Nanobody replacements against an Ltp-like HTH domain protein from Microlunatus

The target was the putative host cell surface-exposed lipoprotein Ltp-like HTH region domain-containing protein of Microlunatus sp. Gsoil 973.

Target sequence, possibly one domain of the protein: MGGMSKKGLIDQLSSPYGEGFDRADAKFAVNHITVNWNHQAALSAESYLEMGGMSESALIDQLHSPYGEQFTLKQARYGAHYAYTHH

Starting nanobody, numbered sequentially like the target: EVQLVESGGGLVQPGGSLRLSCAASDYLSSFRMIGWYRQAPGKGREFVAAIFSNGRLTYADSVKGRFTISRDNSKNTVYLQMNSLRAEDTAVYYCAALVKSIIIKKYWGQGTQVTVSS

Predicted complex (target, then binder):
């Protein structure tokens, strides 16, 4: 599980273009695993930095956006900062 | 598997224009990022422009005001309109996309040559 937010993982598992699980089952599974979501945000931020083209503030916005990675703002700020300081 | 196919490269005079196309084999909405990179002979690959899934458009400083990235979702195609071309824009231009799933996947096209002759 590489760099996905809680909401993003539920969406991916329940999407017909993803794994196709029933959404209620995906939510149950994701809500009952232990995940360091700050670490997931850092992994996600690193994948964007490998592609280039984003400032840290733009990266925070992409990580937080409902059309992006859907991390909480605190997670997005943590992940973007971590990636820029350890890249 | 996602395939990205670039087209529209060619030979153009300084000051001229070209429009590059990148046709994707999957819906554009499945990409967290799709954009353009270029590599000149003897140089590293550099970022040119991208569309992010949150709607943000981002450009390299060297192309701001001259290049415009756009998309047509119905054709699963991303475009790069290149105006006011200069000799330093000569490069192979690549389309690239970031797809997020359980495994992070990056896809690159084959590249299309842009040559600005002075």
């Amino acid at each position: 599980m590489g760099g996905m937010s809680k909401k993003g993982l539920i969406d991916q598992l329940s999407s017909p273009y993803g794994e196709g699980f029933d959404r209620a089952d995906a939510k149950f599974a994701v809500n009952h695993i232990t995940v360091n979501w700050n670490h997931q945000a850092a992994l996600s931020a690193e994948s964007y930095l490998e592609m280039g083209g984003m400032s840290e503030s733009a990266l925070i916005d992409q990580l937080h956006s409902p059309y992006g990675e859907q991390f909480t703002l605190k997670q997005a700020r943590y992940g973007a900062h971590y990636a820029y300081t350890h890249h | 598997e996602v395939q990205l196919v670039e087209s529209g490269g060619g030979l153009v005079q300084p000051g001229g224009s070209l429009r590059l196309s990148c046709a994707a084999s999957d819906y554009l909405s499945s990409f967290r990022m799709i954009g353009w990179y270029r590599q000149a002979p003897g140089k590293g690959r550099e970022f040119v422009a991208a569309i992010f899934s949150n709607g943000r458009l981002t450009y390299a400083d060297s192309v701001k005001g001259r290049f415009t990235i756009s998309r047509d979702n119905s054709k699963n195609t991303v475009y790069l309109q290149m105006n006011s071309l200069r000799a330093e824009d000569t490069a192979v231009y690549y389309c690239a996309a970031l797809v997020k799933s359980i495994i992070i996947k990056k896809y690159w096209g084959q590249g299309t040559q842009v040559t600005v002759s002075s």

All structures and binding outcomes here were predicted by a computer model of the interface, not measured.

Step 1 made F52D in the binder's CDR2, where the phenylalanine lay against target Y48 and M54. The variant ranked far worse than its parent, the starting design, and was dropped. The model could not place it on the target with confidence. A charged carboxylate was probably a poor partner for this largely nonpolar patch.

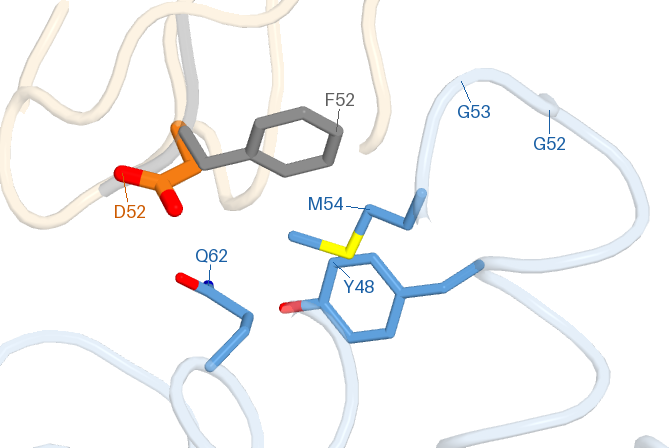
F52D laid onto the parent's pose near target Y48, M54 and Q62, with the old side chain in gray, the new one in orange and target residues in blue. Here and below, any dashes link polar atoms that lie close in one sampled model; some don't hold up in repeat predictions, and the text doesn't count them.

Step 2 tried S53G in CDR2. The serine hydrogen-bonded to target Q62 and to the backbone of target Y67. Glycine ranked far worse and was not kept. No reliable complex emerged, plausibly because glycine both removes the hydroxyl and makes a loop more flexible.

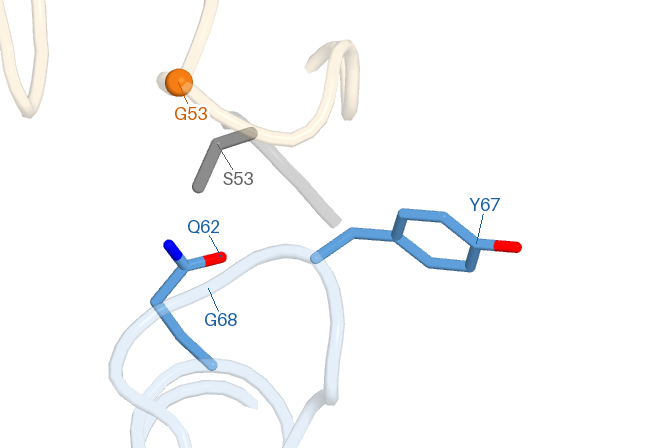
S53G beside target Q62, Y67 and G68.

Step 3 combined R32I in CDR1 with I104L in CDR3. Binder R32 rested against target Y48 and E69 and formed a salt bridge with the latter, while binder I104 touched target G2 and S47. The pair ranked far worse, leaving the parent in place. The binding mode became uncertain. Isoleucine cannot form the salt bridge, which offered a likely explanation, although this step did not separate the two replacements.

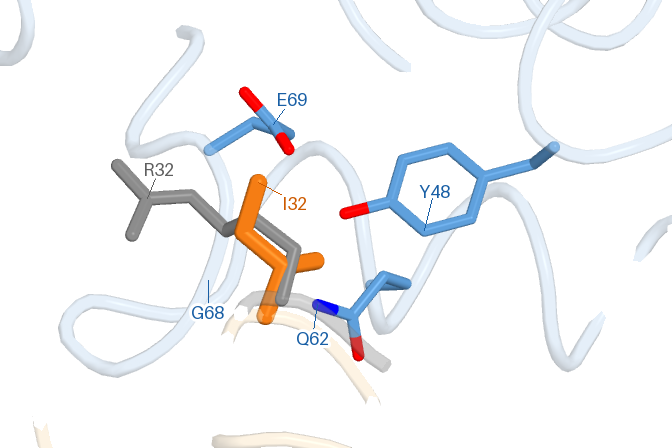
R32I with target Y48, Q62, G68 and E69.

In step 4 the replacements were Y27D in CDR1 and I102H in CDR3. Binder Y27 had no consistent contact with the target, and binder I102 leaned on target E19. This design ranked worse and was set aside. Neither new residue held a lasting contact. Binder K100 also lost its hydrogen bond to target S44, while binder L98 gained contact with target M51. A looser CDR3 may have been responsible, but an indirect effect of Y27D could not be excluded.

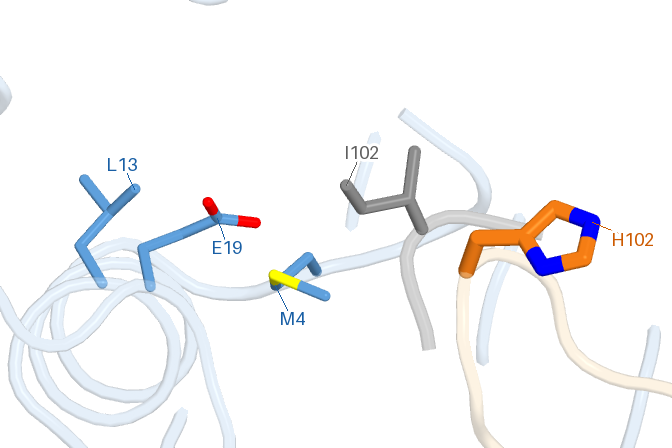
I102H near target M4, L13 and E19.

Step 5 made R32F alone, replacing the arginine that lay on target Y48 and paired with target E69. It ranked far worse, and the parent stayed. The model found no convincing way to dock it. A phenyl ring can pack against a tyrosine but cannot balance a glutamate's charge, so nonpolar bulk seemed insufficient here.

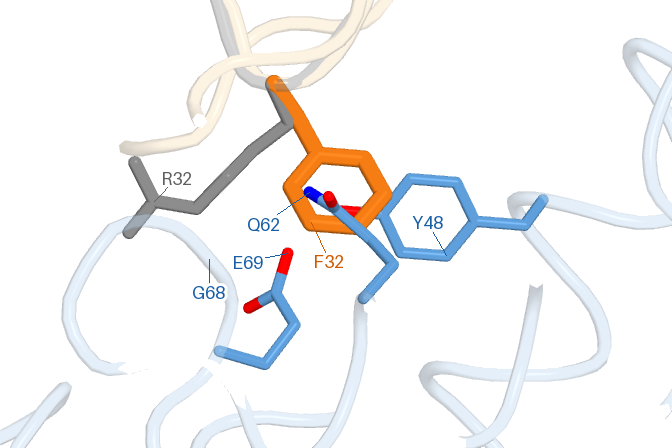
R32F laid onto the parent's pose, with target Y48, G68 and E69.

Step 6 changed two CDR2 neighbors with S53W and N54S. Both old residues hydrogen-bonded to target Q62, and the serine also bonded to the backbone of target Y67. The result ranked far worse and was discarded. Its placement was too uncertain for contacts to be read. Tryptophan may have crowded a small polar site, and the shorter side chain at binder position 54 may have fallen short of the glutamine.

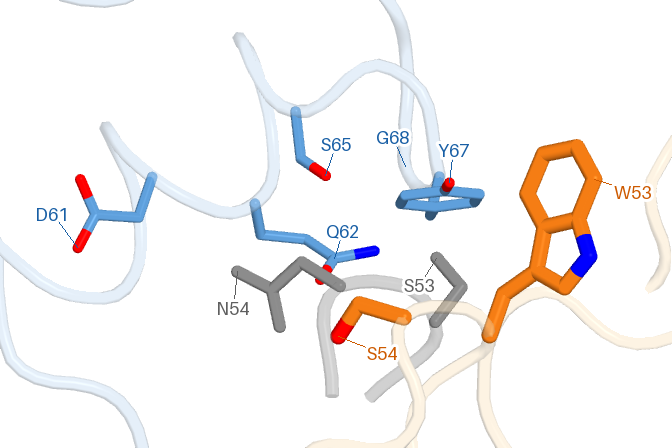
S53W and N54S near target D61, Q62, S65 and Y67.

Step 7 paired S53R with K100V. Binder S53 bonded to target Q62 and Y67. Binder K100, in CDR3, formed a salt bridge with target E69 and hydrogen bonds to target S44 and the G3 backbone. The parent was retained, as the variant ranked far worse. No dependable complex was predicted. Either replacement could have done this, since arginine is much larger than serine and valine has neither the reach nor the charge of lysine.

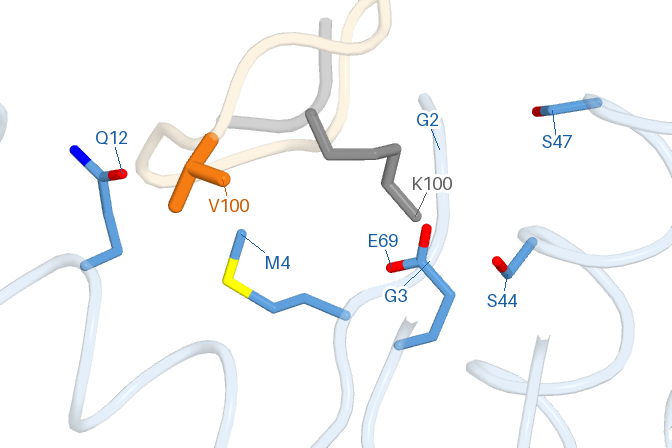
K100V with target G3, S44, S47 and E69.

Step 8 tried R32K at the site facing target Y48 and E69. It ranked about level with the parent, so arginine stayed. Lysine touched both target residues and kept the salt bridge, although binder K100 lost its bond to the target G3 backbone. Set beside R32F, this suggested that the position needed a positive charge on a long, flexible side chain.

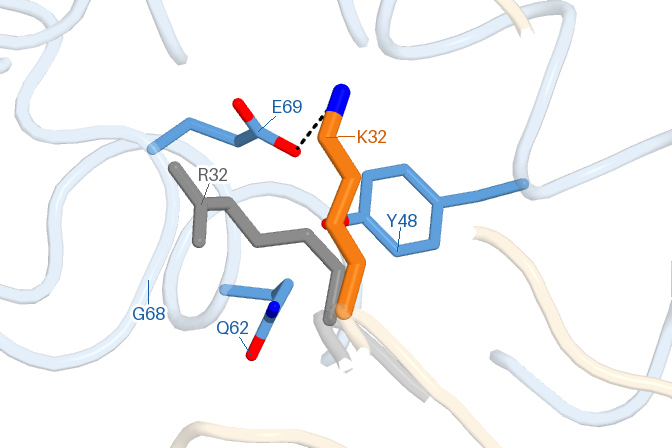
R32K beside target Y48, Q62, G68 and E69.

Step 9 made K106Y in CDR3, where the lysine formed a salt bridge with target E50 and lay against target M51. The variant ranked better and became the parent. Tyrosine packed against both residues and hydrogen-bonded to the backbone of target S47, while binder K100 added packing against target E69. The old salt bridge was apparently dispensable, and an uncharged residue may have been a better neighbor for the methionine.

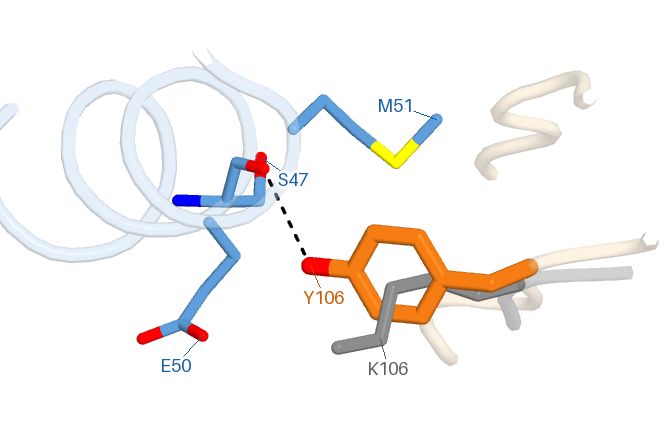
K106Y with target S47, E50 and M51.

Step 10 introduced S53G and I102G. Binder S53 still bonded to target Q62 and Y67. In the new parent, binder I102 touched target Q12 and shared a backbone hydrogen bond with target G2. The double replacement ranked far worse and was dropped. It gave no trustworthy bound structure. S53G had done the same alone, so little could be learned about I102G.

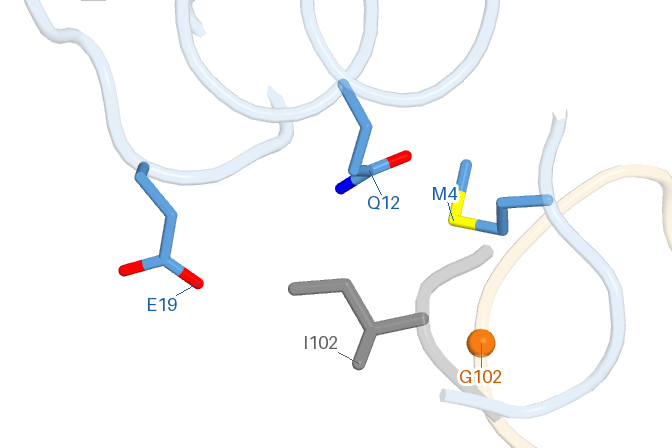
I102G laid onto the parent's pose near target M4, Q12 and E19.

Step 11 tried L98F in CDR3, replacing a leucine that sat against target Y48. Phenylalanine ranked worse, and leucine was kept. The ring touched target S47 as well as Y48, and binder Y106 gained a hydrogen bond to target E50, but binder I104 lost contact with target S47. The larger side chain may have displaced its neighbor in a space that was already well filled.

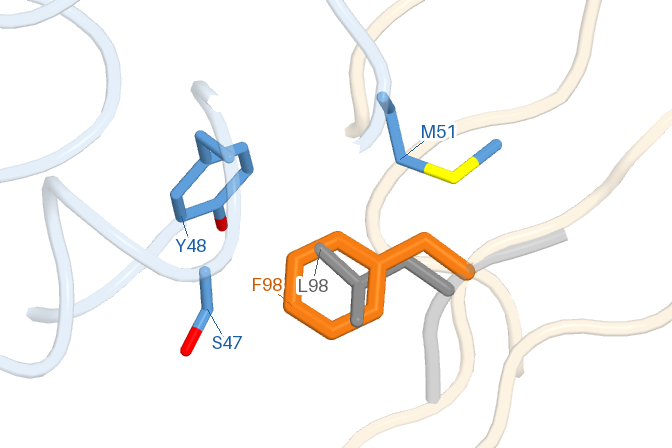
L98F beside target S47, Y48 and M51.

Step 12 combined K100R with I102F. Binder K100 paired with target E69 and hydrogen-bonded to target S44, S47 and the G3 backbone, while binder I102 contacted target G2 and Q12. Together the replacements ranked better, and both were carried forward. Arginine kept the salt bridge and the bonds to both serines, moved its backbone partner to target G2, and added packing against target M4 and S44. Phenylalanine kept the isoleucine's contacts and also reached target L9, L13 and E19. Binder L98 picked up target S47. Covering more nonpolar surface while preserving the charge pair probably helped, though neither replacement was tested alone.

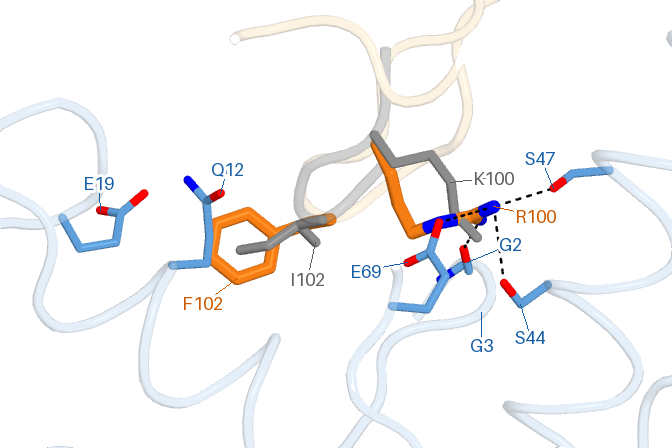
K100R and I102F with target G2, Q12, E19, S44, S47 and E69.

Step 13 made N54D and F102Y. Binder N54 held target Q62 through side-chain and backbone hydrogen bonds, and binder F102 lay on target L9, Q12, L13 and E19, with a backbone bond to target G2. This variant ranked far worse and was not adopted. Aspartate lost the glutamine and only grazed target S65. Tyrosine kept the ring's packing, added target M4 and hydrogen-bonded to target E19, but lost the backbone bond. Among other shifts, binder F52 came away from target Y48 and binder R56 from target A58. The pattern suggested a disturbed CDR2, perhaps from placing an acid near target D61, although F102Y may have contributed.

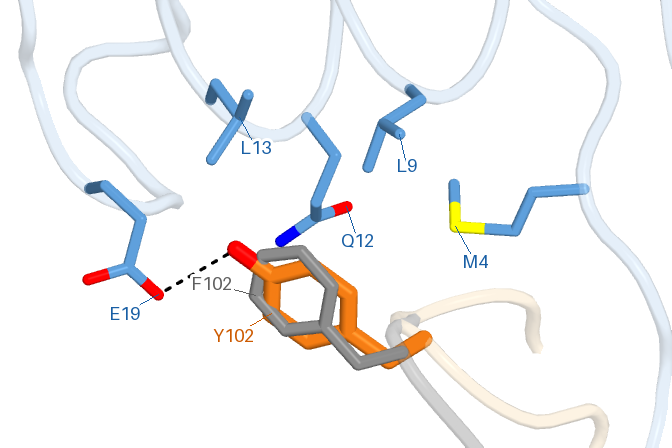
F102Y among target M4, L9, Q12, L13 and E19.

In step 14 the replacements were R32S and F52A. Both old residues touched target Y48, with the arginine also paired to target E69 and the phenylalanine against target M54. The design ranked far worse, so the parent stood. The model did not settle on a complex. The two short side chains presumably left the tyrosine uncovered and removed a salt bridge, but their separate costs were unknown.

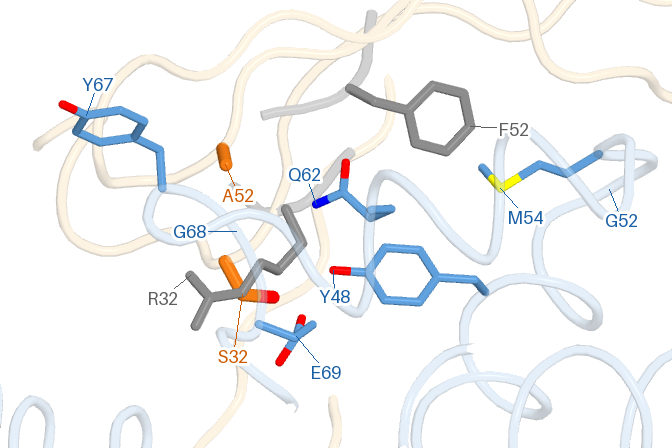
R32S and F52A near target Y48, M54, Q62 and E69.

Step 15 paired F52W with R56H in CDR2. Binder F52 contacted target Y48 and M54, and binder R56 lay on target A58 and formed a salt bridge with target D61. Ranking far worse, the pair was discarded. Tryptophan kept the phenylalanine's partners, whereas histidine only rested against the aspartate, and binder L98 lost target S47. The missing salt bridge was a plausible cause, though strain from the larger ring remained possible.

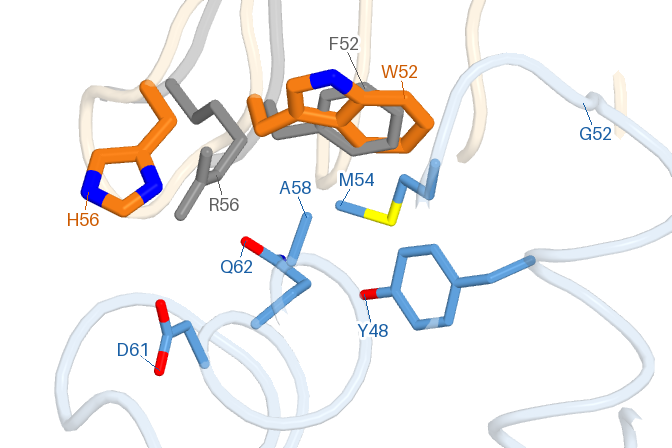
F52W and R56H with target Y48, M54, A58 and D61.

Step 16 tried I104L alone, at the position touching target G2 and S47. The ranking was essentially unchanged, and isoleucine stayed. Leucine kept both contacts, reached target Y48 and made a backbone hydrogen bond with target M1. Elsewhere, binder R32 gained target G68, binder R100 gained target G3 but lost S44, and binder L98 lost target S47. These shifts appeared to cancel. The tolerance of leucine also pointed to R32I as the likelier problem in step 3.

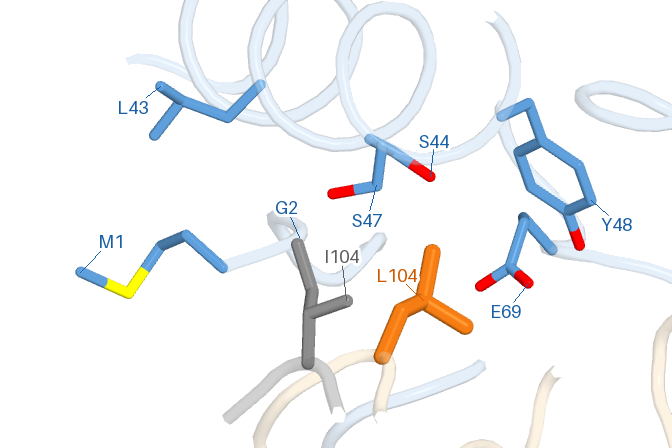
I104L near target M1, G2, S47 and Y48.

Step 17 made A96L and R100L in CDR3. Binder A96 only brushed target M51, whereas binder R100 paired with target E69, touched target M4 and hydrogen-bonded to target G2, S44 and S47. The variant ranked far worse and was dropped. Its position on the target was unresolved. As in step 7, a nonpolar residue at binder position 100 could not supply the polar contacts, though a bulkier residue at position 96 might also have interfered.

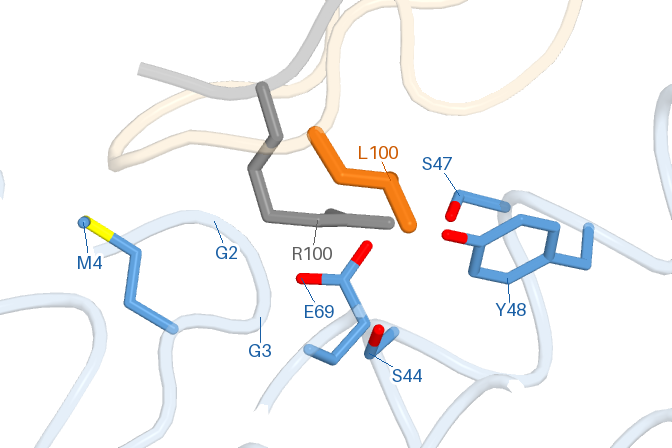
R100L laid onto the parent's pose, with target G2, M4, S44, S47 and E69.

Step 18 combined F52L with Y106S. Binder F52 lay against target Y48 and M54, while binder Y106 touched target S47, E50 and M51 and bonded to the S47 backbone. This design ranked better and replaced the parent. Leucine retained only target M54, and serine only target M51. Binder R32 traded packing on target E69 for packing and a backbone hydrogen bond at target G68, keeping its salt bridge. Binder L98 shifted from target S47 to M51, and binder R100 lost its bond to target S44. The contacts did not clearly explain the gain, although smaller side chains may have let the loops settle differently.

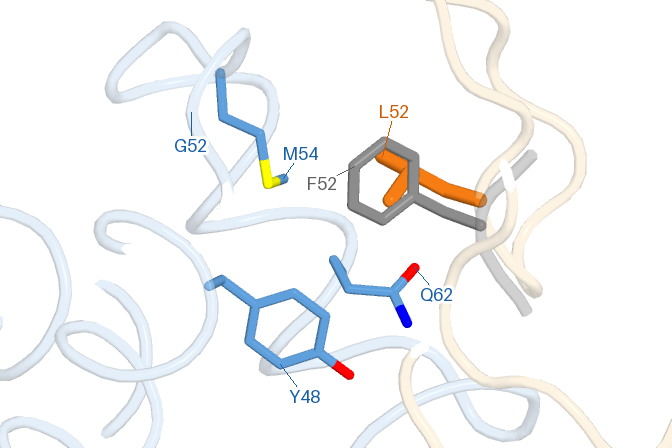
F52L beside target Y48, G52, M54 and Q62.

The design from step 18 was the best overall. It carried F52L, K100R, I102F and K106S relative to the start, ranked far better than the starting nanobody, and had a confidently predicted interface.

Final sequence: EVQLVESGGGLVQPGGSLRLSCAASDYLSSFRMIGWYRQAPGKGREFVAAILSNGRLTYADSVKGRFTISRDNSKNTVYLQMNSLRAEDTAVYYCAALVRSFIIKSYWGQGTQVTVSS

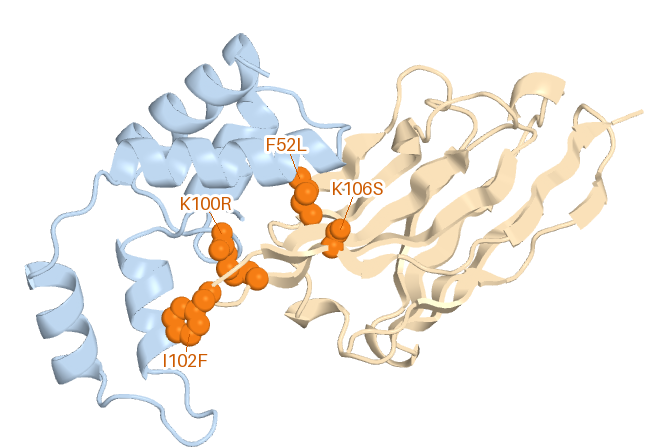
The whole final complex, with the target in pale blue, the binder in pale orange and the side chains that differ from the start as orange spheres.

Against this target, the predictions favored long, positively charged side chains at binder positions 32 and 100, both paired with target E69. Arginine and lysine served about equally at 32. In CDR2 they favored the small polar S53 and neutral N54 for hydrogen bonding to target Q62, along with binder R56 opposite target D61. The evidence was clearest for positions 32 and 53, because 54, 56 and 100 were changed only alongside other residues.

Around these polar anchors, the predictions favored nonpolar packing: leucine or phenylalanine at binder position 52 against target M54, leucine at 98 against target Y48, and isoleucine or leucine at 104. Phenylalanine at 102, which arrived with R100, covered target L9, Q12 and L13. The better designs had uncharged tyrosine or serine at binder position 106, beside target M51. Binder M33, Y37, F47, T58 and W108 contacted the target's M51 to G53 stretch in the final model but were never varied.

The predictions disfavored a nonpolar residue at binder position 32, an acid at 52, glycine at 53 and phenylalanine at 98. On the weaker evidence of paired replacements, they also argued against bulky residues at 53, an acid at 54, and loss of the positive charge at 56 or 100.